# Designing a minibinder against the DAC domain of DisA

The target is the DAC (diadenylate cyclase) domain of the DNA integrity scanning protein DisA from Acetivibrio thermocellus.

Target sequence: DDEIIEVLRMMAPGTSLREGLDNILLARTGALIVIGDSEKVLSLVDGGFYINKDYTPAHIYELAKMDGAIILSKDLKKILYANALLVPDTSIPTAETGTRHKTADRVAKQTGEVVVSISQRRNIITIYMGSRKYILRET

Starting minibinder, 84 residues: SEDEEAYKQIEKKVDNMFDDLKEKGYKLKELDKEDVKEFFEDLSKKVPPKEILEQLNKFSNLKLYKFLVILVKIMKEEKEKKNQ

The predicted pose of the binder on its target:
Amino acid sequence: DDEIIEVLRMMAPGTSLREGLDNILLARTGALIVIGDSEKVLSLVDGGFYINKDYTPAHIYELAKMDGAIILSKDLKKILYANALLVPDTSIPTAETGTRHKTADRVAKQTGEVVVSISQRRNIITIYMGSRKYILRET
Amino acid sequence: SEDEEAYKQIEKKVDNMFDDLKEKGYKLKELDKEDVKEFFEDLSKKVPPKEILEQLNKFSNLKLYKFLVILVKIMKEEKEKKNQ
Repeated sequence: DDEIIEVLRMMAPGTSLREGLDNILLARTGALIVIGDSEKVLSLVDGGFYINKDYTPAHIYELAKMDGAIILSKDLKKILYANALLVPDTSIPTAETGTRHKTADRVAKQTGEVVVSISQRRNIITIYMGSRKYILRET
Repeated sequence: SEDEEAYKQIEKKVDNMFDDLKEKGYKLKELDKEDVKEFFEDLSKKVPPKEILEQLNKFSNLKLYKFLVILVKIMKEEKEKKNQ
């Protein structure tokens, strides 16, 4: 459980990552973000644009306006891909109903990386890590 | 070389994007062609031009334009930050 605590700390209010997620939430653009560029994650990417730009809350806010997923480096210093199509194994079970959330759940289960889904309709941030799901509450 | 030819095709793709959108009545004032050239010159140092071209071919011209507006903006912000 130290892993989930560490993930939640990197997304705590006041962090650079949380500022970016909150900006996207307020813009109501939605997002699908993978934190980690492991071989497992990259093997699921079909298309997208490799950009390798510095992570800032402003940059992720702008890139979230594009369709597809954003892939961040594990250390959160770089935005590696934007407009990525994630193609996880569809045989992986998920209880989610929306396509973005289904993809996020499956990618997290398949890769073990942290996946963040932001729902433009429901105005929530959901974190997927393995088989775990966590919804960020307002503070 | 293959890299030089692929890069020429990237430039042609960009030129065609601008021409096509201009013919369709778009104003195109958000994006300077010289900034786009700079962006792809920088990217070509790290990504083979053939791979860049392959990705660009997956965009409609309108999506490509909107994508480049964002990426050029980020490029300029990164360069301004480094010059401080």

The site on the target combines a loop running from Asp46 to Ile51, the strand residues Lys53 and Asp54, and a helix bearing His59, Glu62 and Leu63, followed by Met66 and Asp67. All structures and binding outcomes described here come from computation, not from experiment. Each round alters the parent sequence, meaning the best design up to that point.

## Helix 4 and its surroundings

Round 1. Binder Met75, in helix 4, only grazes target Lys53. What does M75F do?

Prediction: Computed binding goes up sharply, and Phe75 enters the parent sequence. The ring also just grazes Lys53, while binder Leu71 shifts from target Ile51 to Met66 and binder Gln55 gains a hydrogen bond to target Asn83. The helix may settle differently, but the ring's own contacts do not explain the gain.

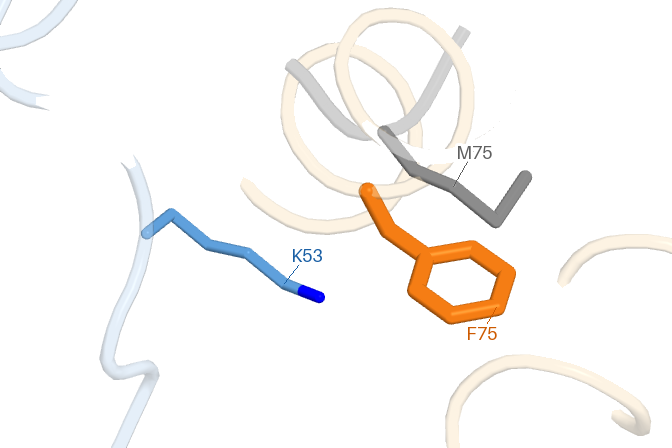
M75F beside target Lys53, with the old side chain gray, the new one orange and the target blue. Here and below, any dashes link polar atoms that lie close in one sampled model; the text goes by what most predictions agree on, which may be fewer bonds.

Round 2. Binder Phe67 rests against target Met66. How does F67H fare?

Prediction: The substitution is expected to reduce affinity and is dropped. His67 still meets Met66, but binder Lys46 loses contact with target Tyr50. A smaller, more polar ring may be a poorer partner for methionine in this parent sequence.

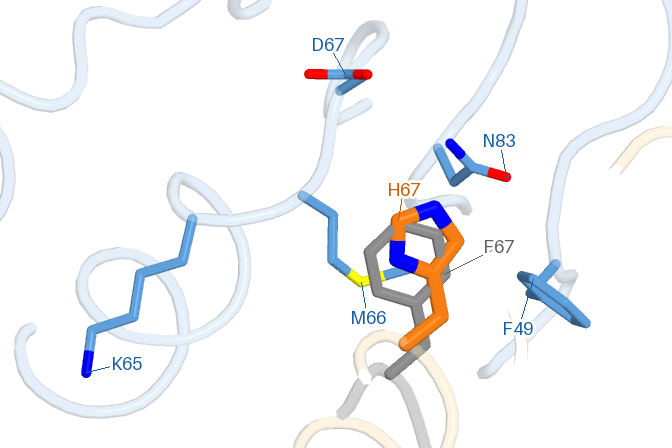
F67H with target Phe49, Met66, Asp67 and Asn83.

Round 3. Binder Tyr65 has no lasting contact with the target. What follows from Y65F?

Prediction: Computed binding is essentially unchanged, and the parent sequence stays. Phe65 also makes no stable contact, so the missing hydroxyl probably matters little to the interface.

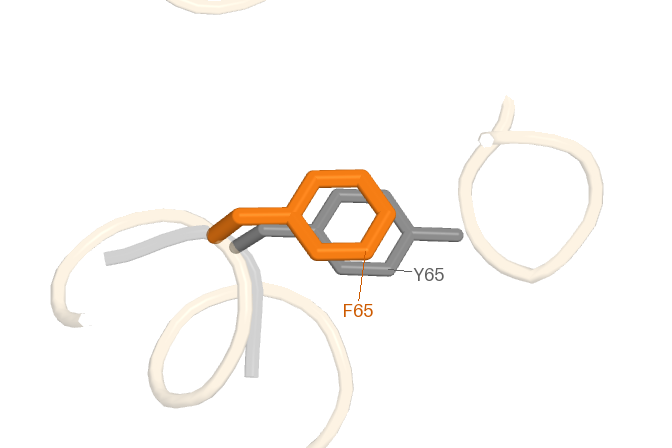
Y65F, with no target residue near enough to draw.

Round 4. Binder Phe59, in a loop, lies against target Phe49 and Asn83, and binder Ile74 against target Lys53, His59 and Leu63. What happens with F59E+I74E?

Prediction: The pair is predicted to be severely damaging and is discarded. The binder can no longer be placed reliably. Burying carboxylates against nonpolar surfaces is a likely cost, though neither substitution can be blamed alone.

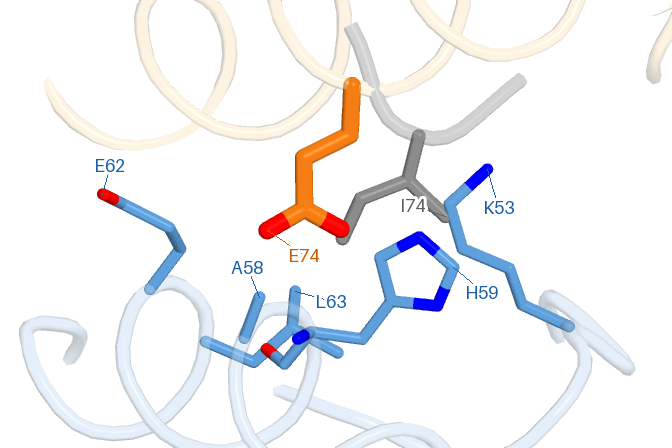
I74E among target Lys53, His59, Glu62 and Leu63.

Round 5. Binder Ile70 touches target Glu62, Leu63 and Met66. What is the effect of I70R?

Prediction: Predicted affinity falls steeply, so Ile70 stays. No dependable bound arrangement emerges. Arginine could in principle pair with Glu62, but its long, charged side chain probably fits poorly against Leu63 and Met66.

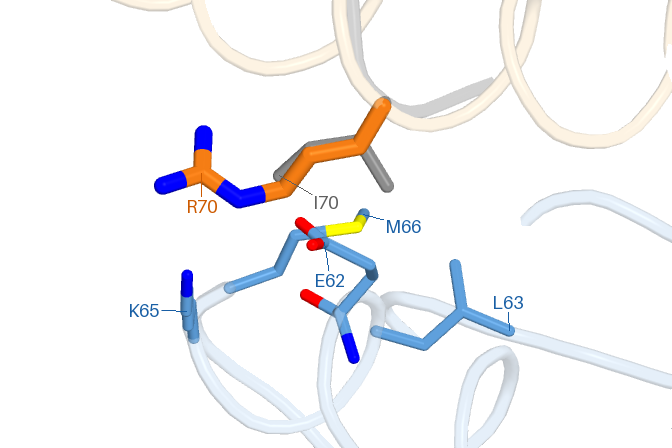
I70R with target Glu62, Leu63, Lys65 and Met66.

## Around the target's Phe49 loop

Round 6. Binder Gln55, in helix 3, lies along target Gly47, Gly48 and Phe49 and hydrogen-bonds to the Gly48 backbone and Asn83. Binder Lys81 has no regular partner. What does Q55M+K81H bring?

Prediction: Computed binding goes down a long way, and neither substitution is kept. Met55 merely brushes target Gly48, Phe49 and Tyr50, and His81 stays unengaged. Losing the hydrogen bonds at position 55 is the likelier cause, although it is not tested alone.

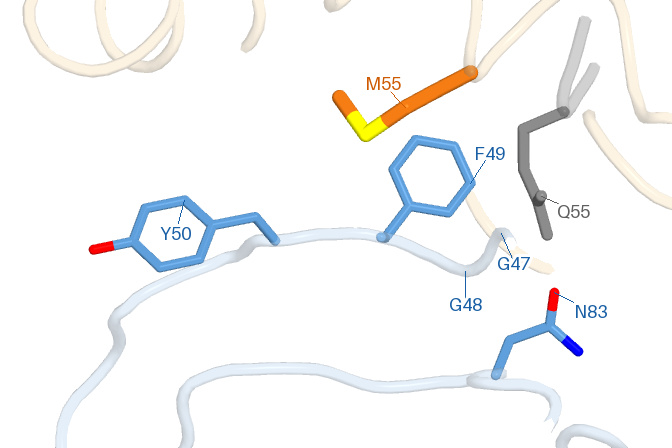
Q55M beside target Gly47, Gly48, Phe49, Tyr50 and Asn83.

Round 7. Binder Lys46, in helix 2, touches target Tyr50 and sits near the similarly charged target Lys53, while binder Gln55 bonds to target Gly48 and Asn83. How does K46I+Q55E fare?

Prediction: The pair is expected to enhance affinity, and both join the parent sequence. Ile46 contacts target Tyr50 and Ile51, and Glu55 keeps the Gly48 backbone bond but not the one to Asn83. Binder Phe75 now settles against target Ile51 and Lys53. Less repulsion and more nonpolar contact plausibly help, but the credit cannot be divided.

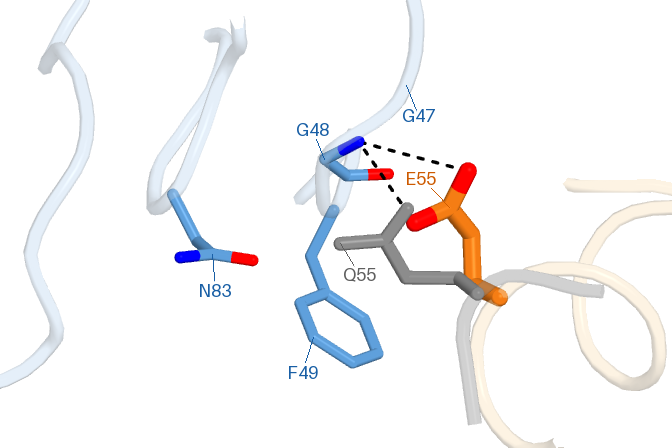
Q55E with target Gly47, Gly48, Phe49 and Asn83.

Round 8. With binder Phe75 against target Ile51 and Lys53, what does the reversal F75M do?

Prediction: It is predicted to destabilize the complex greatly, so Phe75 remains. Met75 hardly reaches Lys53. Binder Ile46 loses target Ile51, and binder Glu55 fits less closely against the loop glycines. New contacts with target Phe49 apparently fail to compensate. Together with round 1, this suggests that the ring helps seat its neighbors.

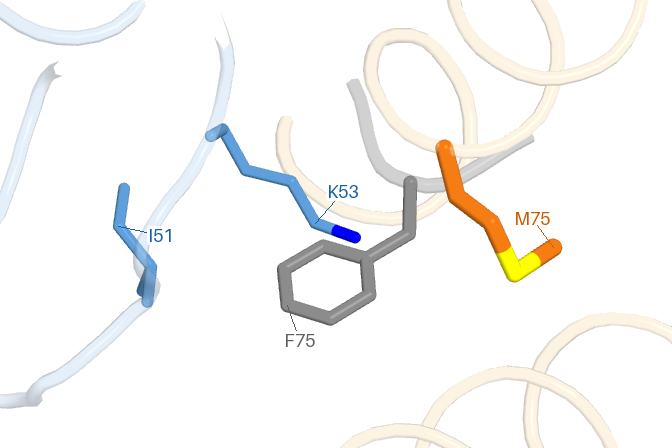
F75M next to target Ile51 and Lys53.

Round 9. Binder Glu55 runs along target Gly47 to Phe49, and binder Phe75 meets target Ile51 and Lys53. What about E55Q+F75M?

Prediction: Predicted affinity falls far, and the parent sequence stands. Gln55 retains Gly47 and the Gly48 backbone bond, but Met75 only skims Lys53. F75M alone produces a large loss, so this says little about glutamine versus glutamate.

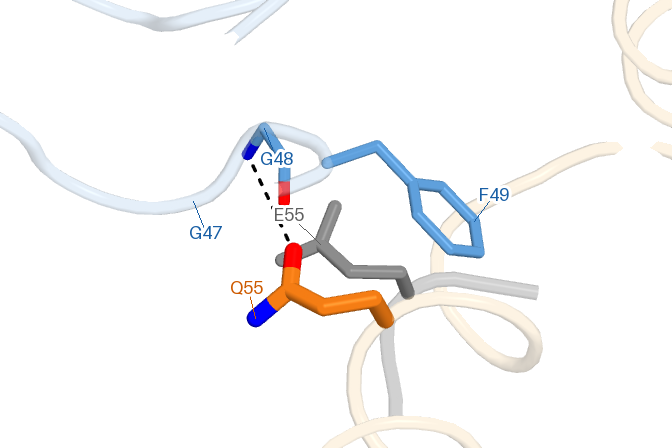
E55Q along target Gly47, Gly48 and Phe49.

Round 10. Binder Ile46 contacts target Tyr50 and Ile51, binder Glu55 bonds to target Gly48, and binder Leu71 meets target Phe49 and Met66. What comes of I46F+E55T+L71Y?

Prediction: The combination is predicted to be highly damaging and is set aside. Its placement on the target is uncertain. The larger rings may crowd the interface, and threonine may be too short to reach Gly48, but these effects cannot be separated.

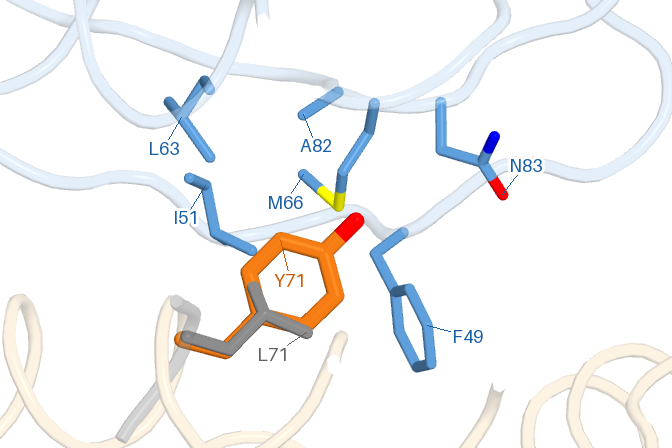
L71Y among target Phe49, Ile51, Leu63 and Met66.

## The Met66 patch and the periphery

Round 11. Binder Val47 touches target Tyr50, binder Leu62 has no stable contact, and binder Phe67 meets target Met66 and Asn83. What does V47S+L62E+F67H do?

Prediction: Predicted affinity rises slightly, and all three are carried forward. Ser47 only brushes Tyr50, the binder's new Glu62 finds no partner, and His67 keeps Met66. These contacts do not explain the gain. Since F67H alone is unfavorable in round 2, its companions or the changed parent sequence may offset it.

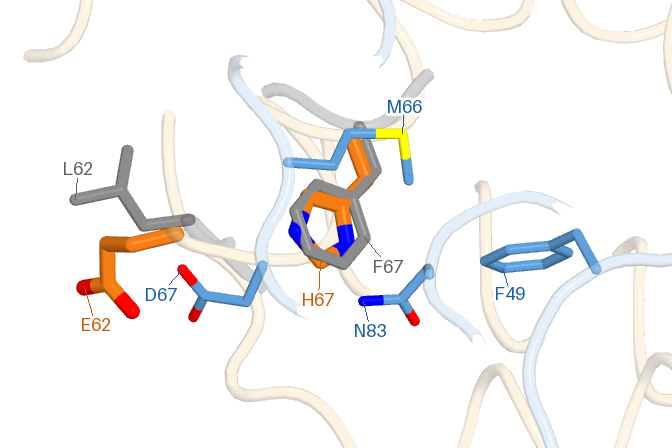
F67H and L62E, with target Phe49, Met66, Asp67 and Asn83.

Round 12. Binder Leu71 sits against target Phe49 and Met66. How does its isomer fare in L71I?

Prediction: Computed binding goes down sharply, and leucine is retained. Ile71 touches the same residues, so the contacts offer no explanation. Isoleucine branches nearer the backbone, which may suit both the helix and this space less well.

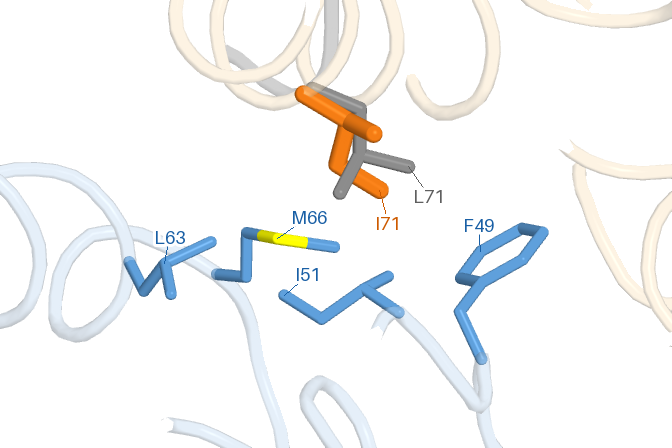
L71I with target Phe49, Ile51, Leu63 and Met66.

Round 13. Binder Ile70 contacts target Glu62, Leu63, Lys65 and Met66. Binder Lys73 forms a salt bridge with target Glu62, and binder Glu78 forms one with target Lys53 while bonding to the Asp54 backbone. What follows from I70N+K73E+E78Q?

Prediction: The set is expected to reduce affinity greatly and is not adopted. The binder docks differently, with Asn70 and Glu73 disengaged and Gln78 bonding to the backbone of target Thr15. Removing a nonpolar anchor along with the charge pairs probably undoes the original fit.

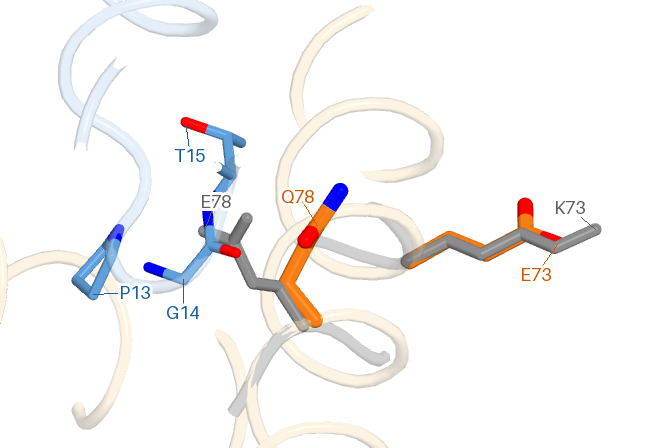
E78Q and K73E, with the old binder laid onto the new pose and target Pro13, Gly14 and Thr15 drawn.

Round 14. Neither binder Lys13, in helix 1, nor binder Asn61, in helix 4, holds a contact with the target. What happens with K13R+N61P?

Prediction: The pair is predicted to be tolerated, with no clear gain, and is not kept. Both new residues remain unengaged. Proline often disrupts helices, but is probably acceptable this near the start of one.

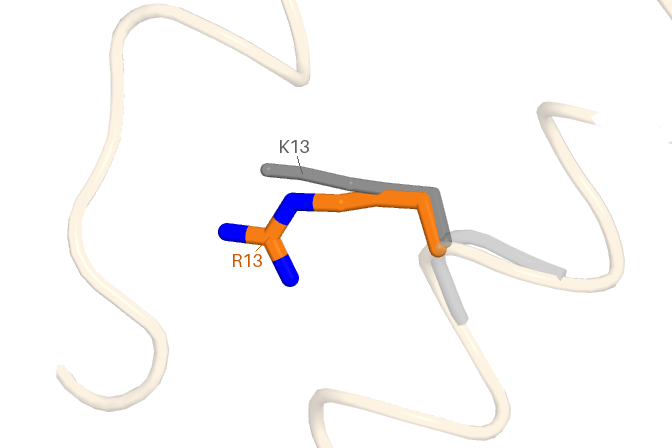
K13R, with no target residue within drawing range.

Round 15. Binder Leu43 lightly brushes target Phe49 and Tyr50, and binder Leu71 rests on target Phe49 and Met66. What does L43F+L71M do?

Prediction: Predicted affinity falls, leaving the parent sequence in place. Phe43 engages Phe49 and Met71 adds target Ile51, but binder Ile46 loses target Tyr50 and binder Ile70 loses target Lys65. The new side chains may gain their contacts by displacing others.

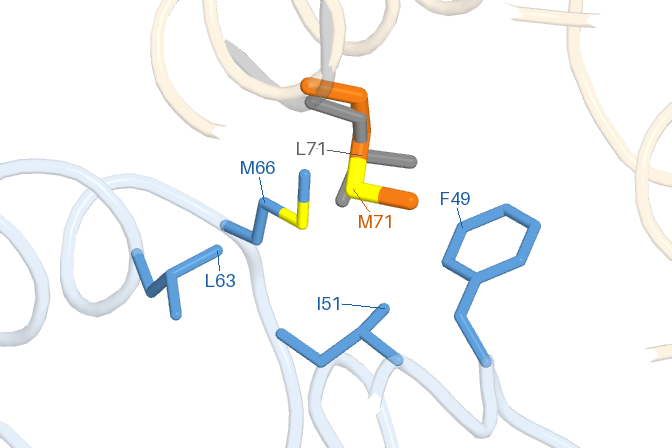
L71M surrounded by target Phe49, Ile51, Leu63 and Met66.

## The whole interface

The best design is that of round 11, carrying K46I+V47S+Q55E+L62E+F67H+M75F, with computed binding far above that of the start.

Final sequence: SEDEEAYKQIEKKVDNMFDDLKEKGYKLKELDKEDVKEFFEDLSKISPPKEILEELNKFSNEKLYKHLVILVKIFKEEKEKKNQ

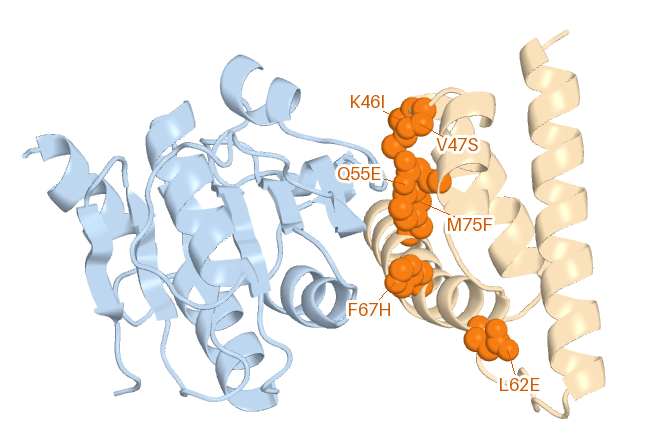
The final complex, with the target pale blue, the binder pale orange and side chains that differ from the start as orange spheres.

The predictions favor a nonpolar binder face over target Phe49, Ile51, Leu63 and Met66. Its best-supported members are the aromatic Phe75, the aliphatic Ile70, and Leu71, where even an isomer is costly. Binder Ile46, Phe59 and Ile74 extend this face, though they are tested only in combinations.

Around it, the favored designs place glutamate or glutamine at binder position 55 to bond with the target's Gly48 backbone. They also keep salt bridges from binder Lys63, Lys73 and Glu78 to target Asp67, Glu62 and Lys53, respectively, although none is tested alone. Binder positions 13, 61 and 65 accept the substitutions tried. The predictions argue against charged or polar residues at binder positions 59, 70 and 74, methionine at 55 or 75, and reshaping Leu71, even when doing so adds contacts.